Designing a Minibinder for an SDR-Family Oxidoreductase: Candidates and Their Mutations

The target is an SDR family NAD(P)-dependent oxidoreductase from Shewanella.

Target sequence: MPTALITGGSRGIGYAIANYFANKNIDIVLVAMNKERLIKAKKSLSERYPNIDIHIYRCHFADINSVEQLTDKLLKQYAPIDILVNCAGELTTNFIEADDHTIDHLLSVNVTSTLILTNKVAQLMQKQQQGHIFTLSSNTGINALPQIGLYSATKAALINYSESLFKHLLPYGVKVTCLCPSVVDTDMTNDGRINNEDKIQVDDIVKAVDFALSLSPNALLPQMTVLCRPIEEEKLK

Starting binder sequence: DDDDDEDLDEEDREEDREYDEEERERFEEQLRQLRASGGVDLEVFYLILEVSGPDGDDLTDEEKALIRSF

Here is the predicted structure of the unmutated complex.
């Protein structure tokens, strides 16, 4: 059975992508910060897909040594890895006011730990000559927002890194797709100005993953942007 | 390979509790910072809710009031 490794997979977009792969008879390895959410996610997926192996691992992505050690363990135990989904990330509203610890923390989670994990998986997939890496960036990595300027910068780093990785892995038949969505509805309350149903739905991101996987072998999709209509209309005002 | 994954011991619950408290504190601070900025970018507001917010069922009354203040 093929295996998918998914970071940030205990809720939201990551969980929805995990559900998609489990429905396609792919074994799942989930990595996230909260163990109770991981246990709930495993229980839900295992009940829905009783013939699929679901494995869960807690990891604090700000702790780059823990990410490195866990990654080595996962590659040894679960190789071959067919799919990687990088969906873990954090946000900060601090920009030029951020202290050194805030900057270091955000970069550690969004950039350093993601790159450590992805580089090691990429080396494995290069040897396999098979695999597909999906990285969840953001439209803010393309169109920066100053109120989240540090976050925007980390997402831009992932986009550019994904482009280099795509080119590096191309001769080995390993695919790389960077997803750059705008605001996605994750079942928050309807206390804002935009109704949840008018936002990008989690299922729209799942459809983007499905589309990338449905392409013929020589059709390449290194980057896909999905925008939210009400957000884009607001920007015109 | 899932040795401790299906059981929550007291250390696990304490670690989850500590992380969840830090996450919630960051979320509330992010909303207060955005509101104080004088010009709320709606995309930023919804990204805070998406990326930093708890599940909708887990919002406190104080958090709901903070969100509604926008």
């Amino acid at each position: 059975m093929p295996t998918a490794l998914i970071t940030g997979g205990s809720r939201g977009i990551g969980y929805a992508i995990a559900n998609y792969f489990a429905n396609k008879n792919i074994d799942i390895v989930l990595v996230a910060m909260n163990k109770e959410r991981l246990i709930k996610a495993k229980k839900s997926l295992s009940e829905r897909y009783p013939n699929i192996d679901i494995h869960i691992y807690r990891c604090h992505f700000a702790d780059i040594n823990s990410v490195e050690q866990l990654t080595d363990k996962l590659l040894k135990q679960y190789a071959p890895i067919d799919i990687l989904v990088n969906c873990a990330g954090e946000l900060t509203t601090n920009f030029i006011e951020a202290d050194d610890h805030t900057i270091d923390h955000l970069l550690s989670v969004n950039v350093t730990s993601t790159l450590i994990l992805t580089n090691k998986v990429a080396q494995l997939m290069q040897k396999q000559q098979q695999g597909h890496i999906f990285t969840l960036s953001s439209n803010t990595g393309i169109n920066a927002l100053p109120q989240i300027g540090l976050y925007s910068a980390t997402k831009a780093a992932l986009i550019n890194y994904s482009e280099s990785l795509f080119k590096h892995l191309l001769p080995y038949g390993v695919k790389v797709t960077c997803l750059c969505p705008s605001v996605v509805d994750t079942d928050m309350t309807n206390d804002g100005r935009i109704n949840n149903e008018d936002k990008i739905q989690v299922d729209d991101i799942v459809k983007a993953v499905d589309f990338a996987l449905s392409l013929s072998p020589n059709a390449l999709l290194p980057q896909m942007t999905v925008l939210c209509r009400p957000i884009e209309e607001e920007k015109l005002k | 390979d899932d040795d401790d994954d299906e059981d929550l011991d007291e250390e696990d619950r304490e670690e989850d509790r500590e992380y969840d408290e830090e996450e919630r504190e960051r979320f509330e601070e992010q909303l207060r910072q955005l509101r104080a900025s004088g010009g709320v970018d709606l995309e930023v507001f919804y990204l805070i809710l998406e990326v930093s917010g708890p599940d909708g069922d887990d919002l406190t009354d104080e958090e709901k009031a903070l969100i509604r203040s926008f």

The structures and binding outcomes described here were all computed by models, and none of them is a laboratory measurement.

1. The first candidate carried D5G, in the binder's N-terminal loop, and R26K, in its first helix. For the D5G, R26K variant, predicted binding to the target probably persisted about unchanged, so the starting design remained the parent sequence. Asp5 had made only slight contact with the target's Lys35, Ile39 and Ile56, and Gly5 did little more. Lys26 kept the salt bridge that Arg26 had formed with the target's Glu90, presumably because both side chains are positively charged. Elsewhere, binder Glu6 lost its salt bridge with the target's Lys42, and binder Glu15 lost its contact with His60, without a visible cost.

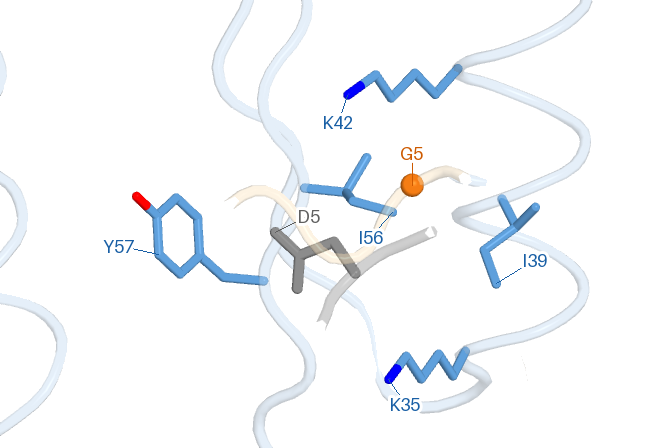
Close-up of D5G, with the old side chain in gray, the new one in orange and the target's Lys35, Ile39, Lys42, Ile56 and Tyr57 in blue. Throughout, dashed lines are the polar contacts of just the one model drawn; the text counts only contacts that most of the models share.

2. The next candidate combined D7E, in the N-terminal loop, with Q30N, in helix 1. On this prediction, D7E and Q30N together would make binding stronger, and both were carried forward into a new parent sequence. Gln30 had hydrogen-bonded to the backbone of the target's Leu91 and rested against Leu91 and Thr93. Asn30 bonded to the backbone of both Leu91 and Thr93, added a further hydrogen bond to Thr93, and touched Thr92 as well. The shorter amide probably suited this polar loop better. At position 7, the backbone hydrogen bond to the target's Lys35 gave way to slight contact with Lys35 and Ile39. The two mutations were not tested apart, so the gain belongs to the pair.

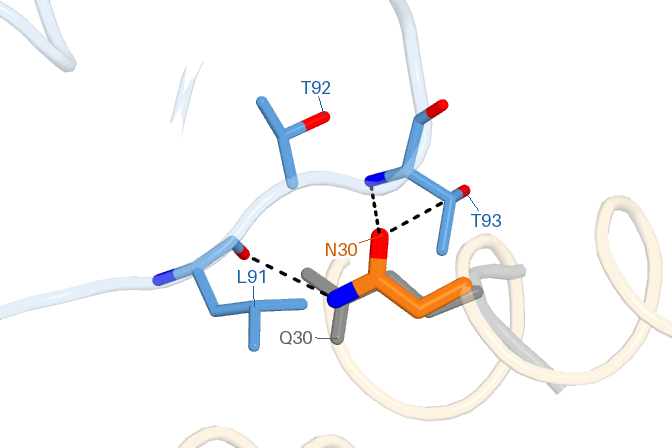
Close-up of Q30N with the target's Leu91, Thr92 and Thr93.

3. This candidate tested D3Q, in the N-terminal loop, and Y19T, in helix 1. Relative to the parent sequence, it probably bound about the same by prediction, and the parent was kept. Asp3 had no steady partner on the target, whereas Gln3 settled against Ile56 and Tyr57 of a target strand. Tyr19 had lain against the target's Met33 and Asn34; the smaller Thr19 touched Met33 and His60. Binder Glu15 gained a hydrogen bond to His60, while binder Glu23 lost a salt bridge with Arg11. These modest gains and losses may have roughly offset each other.

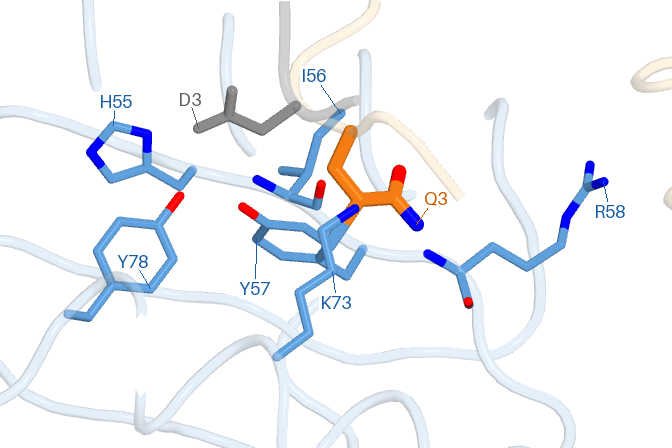
Close-up of D3Q with the target's His55, Ile56, Tyr57, Arg58, Lys73 and Tyr78.

4. Two helix 2 mutations came next, V44Q and L49Y. Of the two, the parent sequence and the V44Q, L49Y variant, the better predicted binder of the target was the parent, by a large margin, so it stayed in place. Val44 had nestled against the target's Leu145, Gln147 and Ile148, but Gln44 kept only Gln147. A polar side chain was probably a poor replacement in a partly nonpolar contact. Tyr49 actually gained ground, keeping Met188, adding Thr189 and hydrogen-bonding to the backbone of Met188. Around Gln147, however, the binder lost the Leu34 contact and the backbone hydrogen bonds from Gly39 and Asp41. The test did not separate the two mutations.

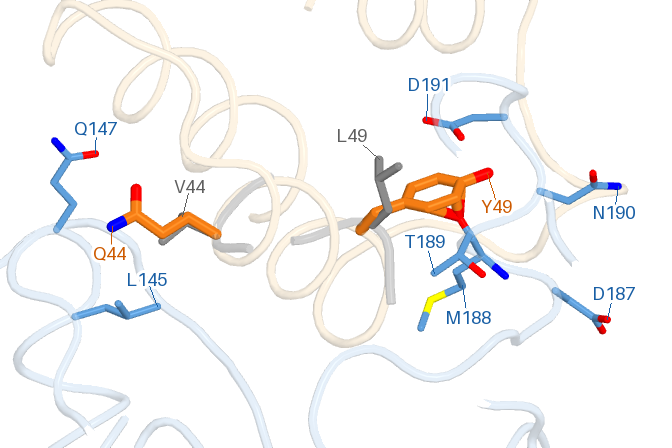
Close-up of V44Q and L49Y with the target's Leu145, Gln147, Asp187, Met188, Thr189, Asn190 and Asp191.

5. Here helix 1 received E29Q and L34P. The E29Q, L34P variant's predicted affinity probably sank far below that of the parent sequence, which was retained. Residue 29 changed little, with slight contact to the target's Thr93 before and to Thr93 and Asn94 after. Leu34 had covered the target's Gln147; Pro34 touched Thr93 instead. Losing leucine's bulk against Gln147 may have hurt. Binder Gln33 also lost its hydrogen bond to Thr93, and the backbone of binder Phe70 lost its bond to Arg193, although Glu15 gained contacts with His60.

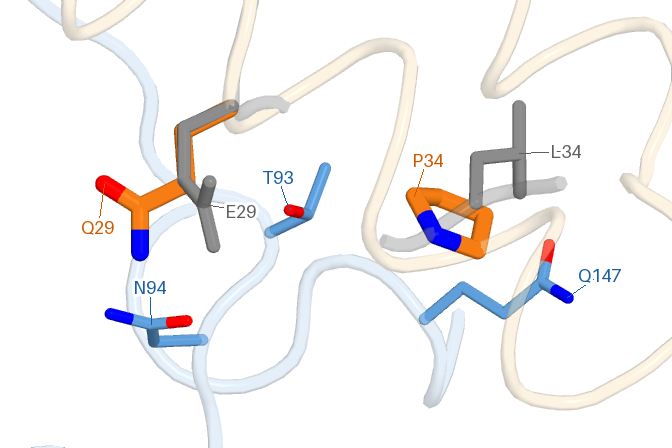
Close-up of L34P and E29Q with the target's Thr93, Asn94 and Gln147.

6. E29Q returned, this time beside E6W in the N-terminal loop. For the E6W, E29Q variant, predicted binding to the target probably persisted about unchanged, and the parent sequence stood. Glu6 had contacted the target's Lys42 and formed a salt bridge with it, whereas Trp6 only grazed Ile39. Trading an acid for a neutral aromatic ring removed that charge pairing, yet the contacts do not show why the loss cost so little. Since E29Q was tolerated in this pair, the large drop in the previous candidate more likely came from L34P, or from the combination.

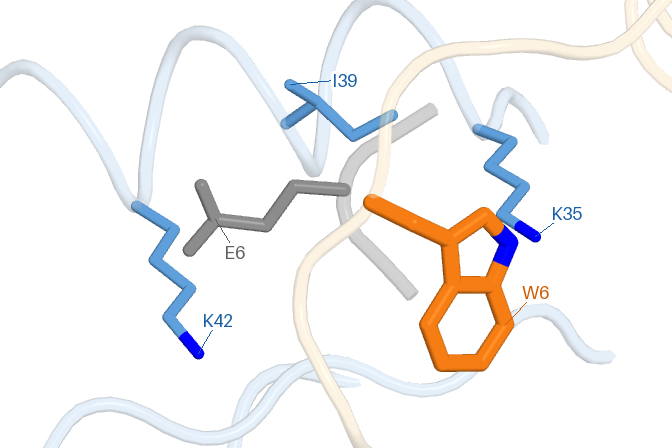
Close-up of E6W with the target's Lys35, Ile39 and Lys42.

7. Helix 2 was changed again, with Y46F and V51L. On this prediction, the two mutations together would make binding weaker, and the parent sequence was not replaced. Tyr46 had lain among the target's Val183, Asp191, Ile194 and Lys199, with hydrogen bonds to Asp191 and to the backbone of Ile194. Phe46 kept much of the nonpolar contact but lost both bonds, a likely consequence of removing the hydroxyl. Leu51 held on to the target's Leu91 and Tyr151 but let go of Glu90. Binder Leu42 also lost Glu234, so the pair cannot be untangled.

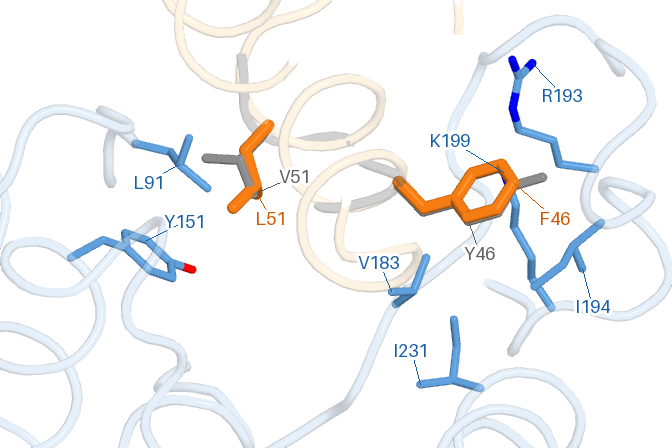
Close-up of Y46F and V51L with the target's Leu91, Tyr151, Val183, Arg193, Ile194, Lys199 and Ile231.

8. This candidate joined N30S, in helix 1, to V40I, in the loop between the helices. Relative to the parent sequence, the N30S, V40I variant probably bound worse by prediction, so the parent kept its place. Ser30 touched only the target's Thr93, without the hydrogen bonds Asn30 had made to Thr93 and to the backbone of Leu91 and Thr93. Serine is smaller and lacks the amide, which probably explains the lost bonds. Val40 had been in slight contact with the target's Gln147, and Ile40 had no steady contact at all. The share owed to each mutation remained open.

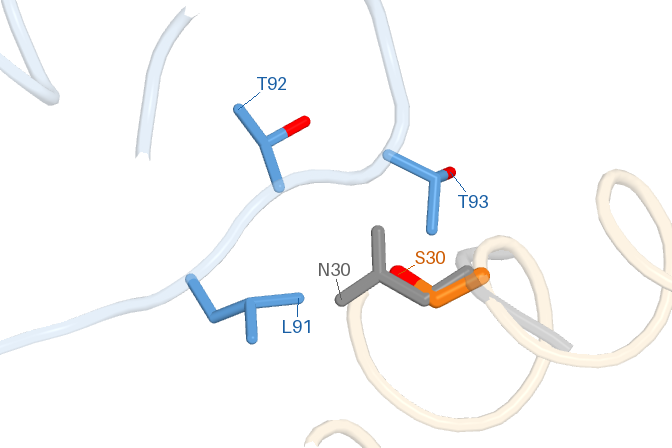
Close-up of N30S with the target's Leu91, Thr92 and Thr93.

9. D5L, in the N-terminal loop, was paired with L42I, at the start of helix 2. Of the two, the parent sequence and the D5L, L42I variant, the better predicted binder of the target was neither; they came out about level, and the parent was retained. In the current parent, Asp5 formed a salt bridge with the target's Lys35, which the uncharged Leu5 could not make. Ile42 kept all of Leu42's contacts, with the target's Arg193, Ile194 and Glu234, as might be expected from two nonpolar side chains of similar size.

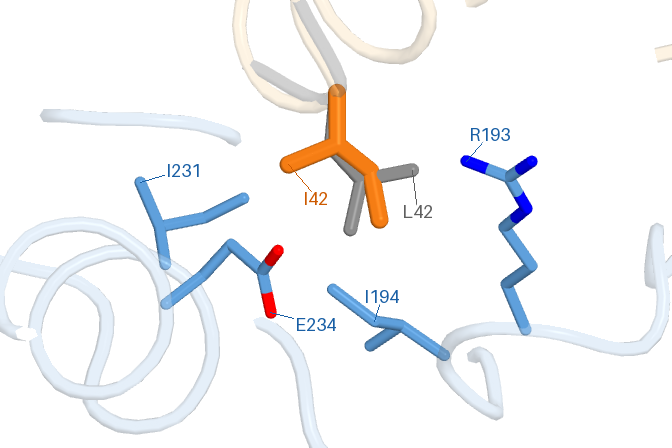
Close-up of L42I with the target's Arg193, Ile194, Ile231 and Glu234.

10. The next pair was L34V, near the end of helix 1, and D41W, in the loop before helix 2. The L34V, D41W variant's predicted affinity probably sank far below that of the parent sequence, which therefore remained. Val34, like Pro34 earlier, touched the target's Thr93 rather than Gln147; both side chains are smaller than leucine, which may be why that contact was lost. Trp41 spread over the target's Leu145, Pro146 and Gln147, but the backbone hydrogen bond from position 41 to Gln147 disappeared. More contact on paper did not rescue the pair, and neither mutation can be blamed alone.

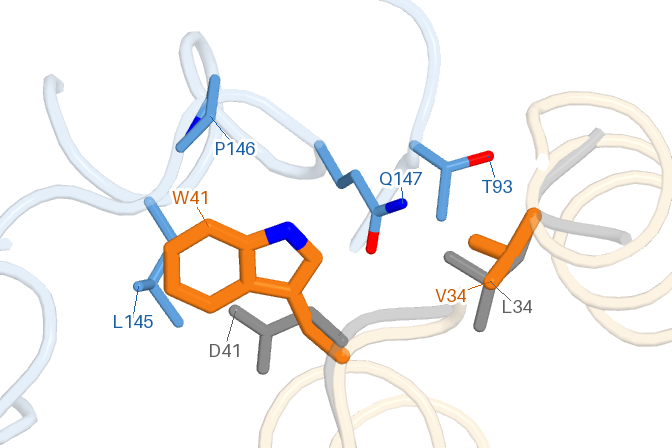
Close-up of D41W and L34V with the target's Thr93, Leu145, Pro146 and Gln147.

11. Positions 5 and 26 were revisited with D5N and R26Q. For the D5N, R26Q variant, predicted binding to the target probably persisted about unchanged, and the parent sequence was left as it was. Asn5 lost the salt bridge with the target's Lys35, as expected for a neutral side chain, and kept only slight contact with Lys35 and Ile39. Gln26 exchanged the salt bridge with Glu90 for a hydrogen bond to the target's Thr92. Binder Asp4 gained contact and a hydrogen bond with His55, while Asn30 lost its bond to Thr93.

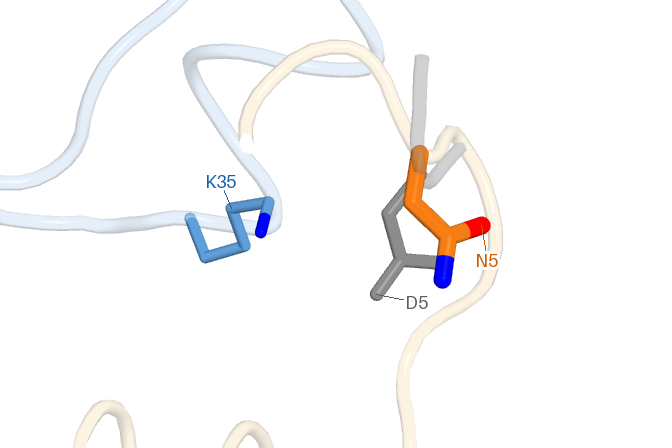
Close-up of D5N with the target's Lys35.

12. Two acids on helix 2 were replaced through E43F and E50M. On this prediction, the two mutations together would make binding much weaker, so the parent sequence stayed. Phe43 gained neighbors, reaching the target's Thr140, Ser182 and Val183 as well as Leu145 and Ile231, but it lost Glu43's salt bridge with Lys235. Met50 lay against Val183 and Val184 without Glu50's hydrogen bond to the backbone of Val184. Nonpolar side chains could not replace those polar interactions, which may outweigh the added contact. Which loss mattered more was not resolved.

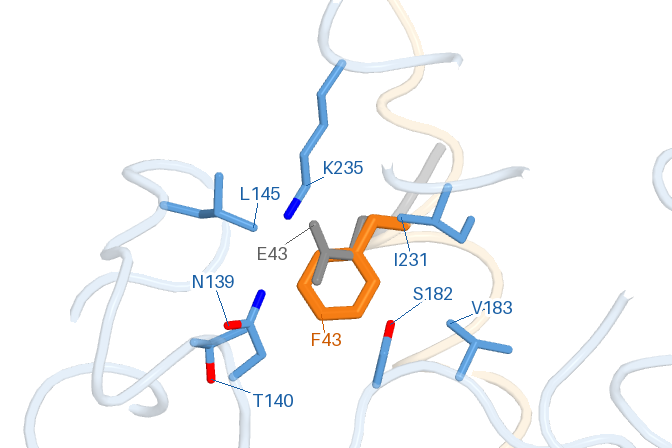
Close-up of E43F with the target's Asn139, Thr140, Leu145, Ser182, Val183, Ile231 and Lys235.

13. N30D, in helix 1, was combined with V51M, in helix 2. Relative to the parent sequence, the N30D, V51M variant probably bound worse by prediction, and the parent was kept. Asp30 still touched the target's Thr92 and Thr93 and bonded to Thr93, but it lost the hydrogen bond to the backbone of Leu91. A charged carboxylate may suit this spot less well than a neutral amide. Met51 kept Val51's neighbors Glu90, Leu91 and Tyr151 and added Gly89. The new contacts near the binder's N-terminus did not make up the difference.

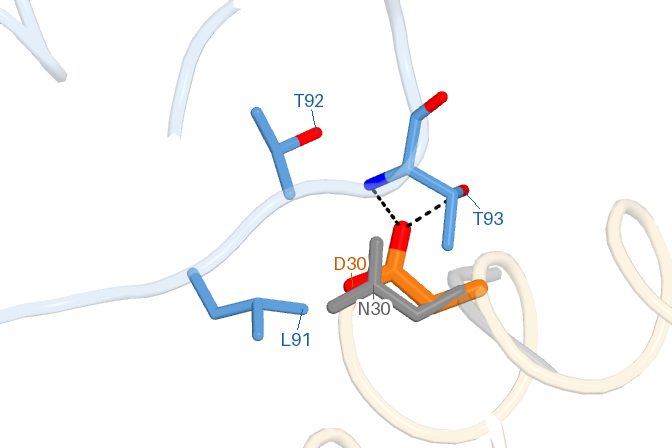
Close-up of N30D with the target's Leu91, Thr92 and Thr93.

14. This candidate carried D3A, in the N-terminal loop, and N30W, in helix 1. Of the two, the parent sequence and the D3A, N30W variant, the better predicted binder of the target was clearly the parent, by a large margin, and it was retained. Neither Asp3 nor Ala3 had a steady contact. Trp30 covered the target's Leu91, Thr92 and Thr93 but made none of Asn30's hydrogen bonds there. Its bulk may also have disturbed the surroundings, since binder Glu23 and Arg26 lost salt bridges with Arg37 and Glu90, and Leu34 came away from Gln147.

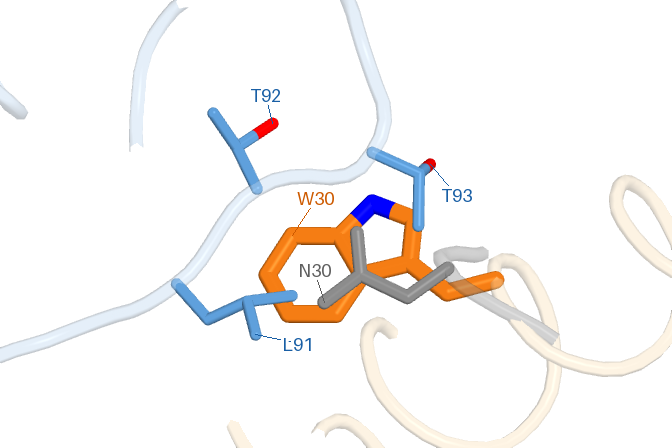
Close-up of N30W with the target's Leu91, Thr92 and Thr93.

15. Two acids were removed by D5S, in the N-terminal loop, and E15A, in helix 1. The D5S, E15A variant's predicted affinity probably stayed about level with that of the parent sequence, which was not changed. Ser5 lost the salt bridge with the target's Lys35, and Ala15 lost the one with Arg58, since neither new side chain is charged. Binder Asp12 and Asp16 also gave up a backbone hydrogen bond and a salt bridge, respectively, to Arg58. Asp4 gained contact with His55, but the contacts do not fully explain why so many losses went unpunished.

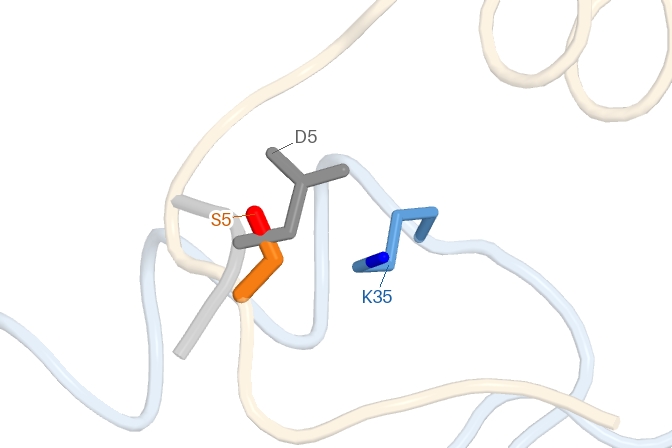
Close-up of D5S with the target's Lys35.

16. L8V, in the N-terminal loop, was tested with R26F, in helix 1. For the L8V, R26F variant, predicted binding to the target probably deteriorated, and the parent sequence remained. Leu8 had covered the target's Lys35, Glu36 and Ile39, while Val8 reached only Ile39, probably because it is smaller. Phe26 lost the salt bridge with Glu90 and had only slight contact with Glu90 and His105. The decline belongs to the pair.

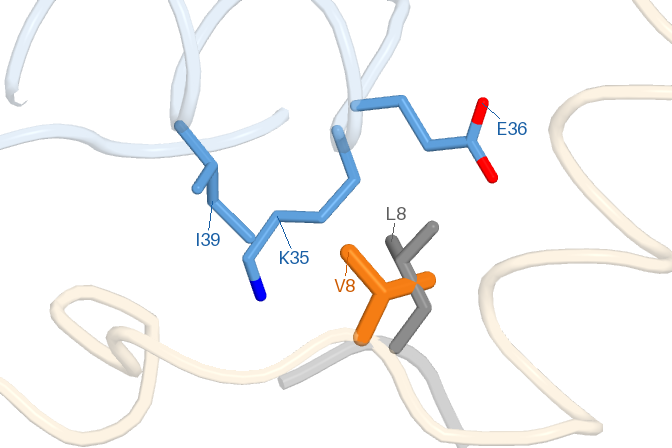
Close-up of L8V with the target's Lys35, Glu36 and Ile39.

17. D2F, near the binder's N-terminus, was joined to G56P, in the loop after helix 2. On this prediction, D2F and G56P together would make binding stronger, and both were carried into the parent sequence. Asp2 had formed a salt bridge with the target's Lys73. Phe2 gave that up but lay across Ser66, Gln69, Leu70 and Lys73, with a hydrogen bond from its backbone to Lys73. Pro56 rested against the target's Asp187 and Met188, which Gly56 had only grazed. The larger nonpolar surfaces probably helped. Binder Asp4 also gained hydrogen bonds to His55 and the backbone of Ile56, while Leu42 lost Ile194. The pair was not separated.

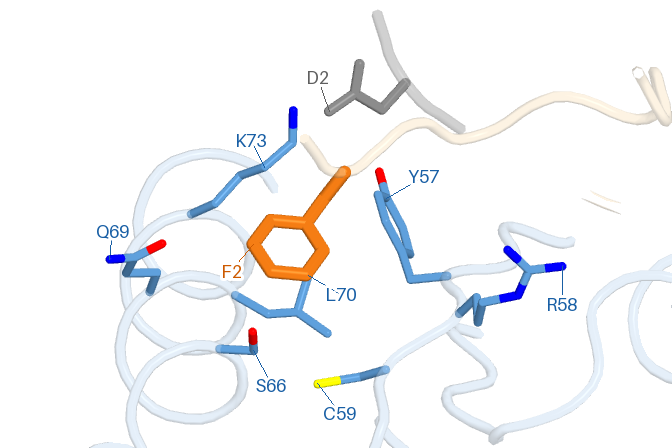
Close-up of D2F, with the old binder laid onto the new pose and the target's Tyr57, Arg58, Cys59, Ser66, Gln69, Leu70 and Lys73.

The best design overall was therefore the starting sequence with D2F, D7E, Q30N and G56P, and it was predicted to bind better than the start.

Final binder sequence: DFDDDEELDEEDREEDREYDEEERERFEENLRQLRASGGVDLEVFYLILEVSGPDPDDLTDEEKALIRSF

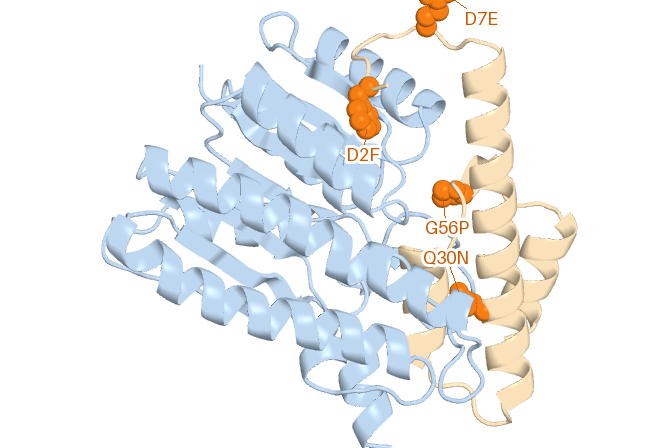
The whole final complex, with the target in pale blue, the binder in pale orange and the side chains that differ from the start as orange spheres.

What this target wants from a binder

The predictions favor asparagine at position 30, where a compact amide can hydrogen-bond to the target's Leu91 and Thr93. Serine, aspartate and tryptophan there all appeared in weaker pairs. They also favor leucine at position 34 against Gln147, since both smaller replacements accompanied large losses.

On helix 2, the safer choices were nonpolar Val44, Tyr46 with its hydroxyl, and the acids Glu43 and Glu50. These lessons come from paired mutations, so each keeps some doubt. At the edges, Phe2 and Pro56 were favored together, and Leu8 looked preferable to valine.

Other positions were forgiving. Position 5 accepted glycine, leucine, asparagine or serine, and position 26 accepted lysine or glutamine, though phenylalanine there came with a decline. Single salt bridges at the rim, such as those of Glu6 and Glu15, also seemed dispensable. The acids at positions 12, 16, 20 and 23 face the target's basic Lys35, Arg37 and Arg58, and fit by charge, but were never tested.

What the predictions advise against is giving up well-placed hydrogen bonds for bulk: Trp30, Trp41 and Phe43 all touched plenty of the target, yet each belonged to a much weaker candidate.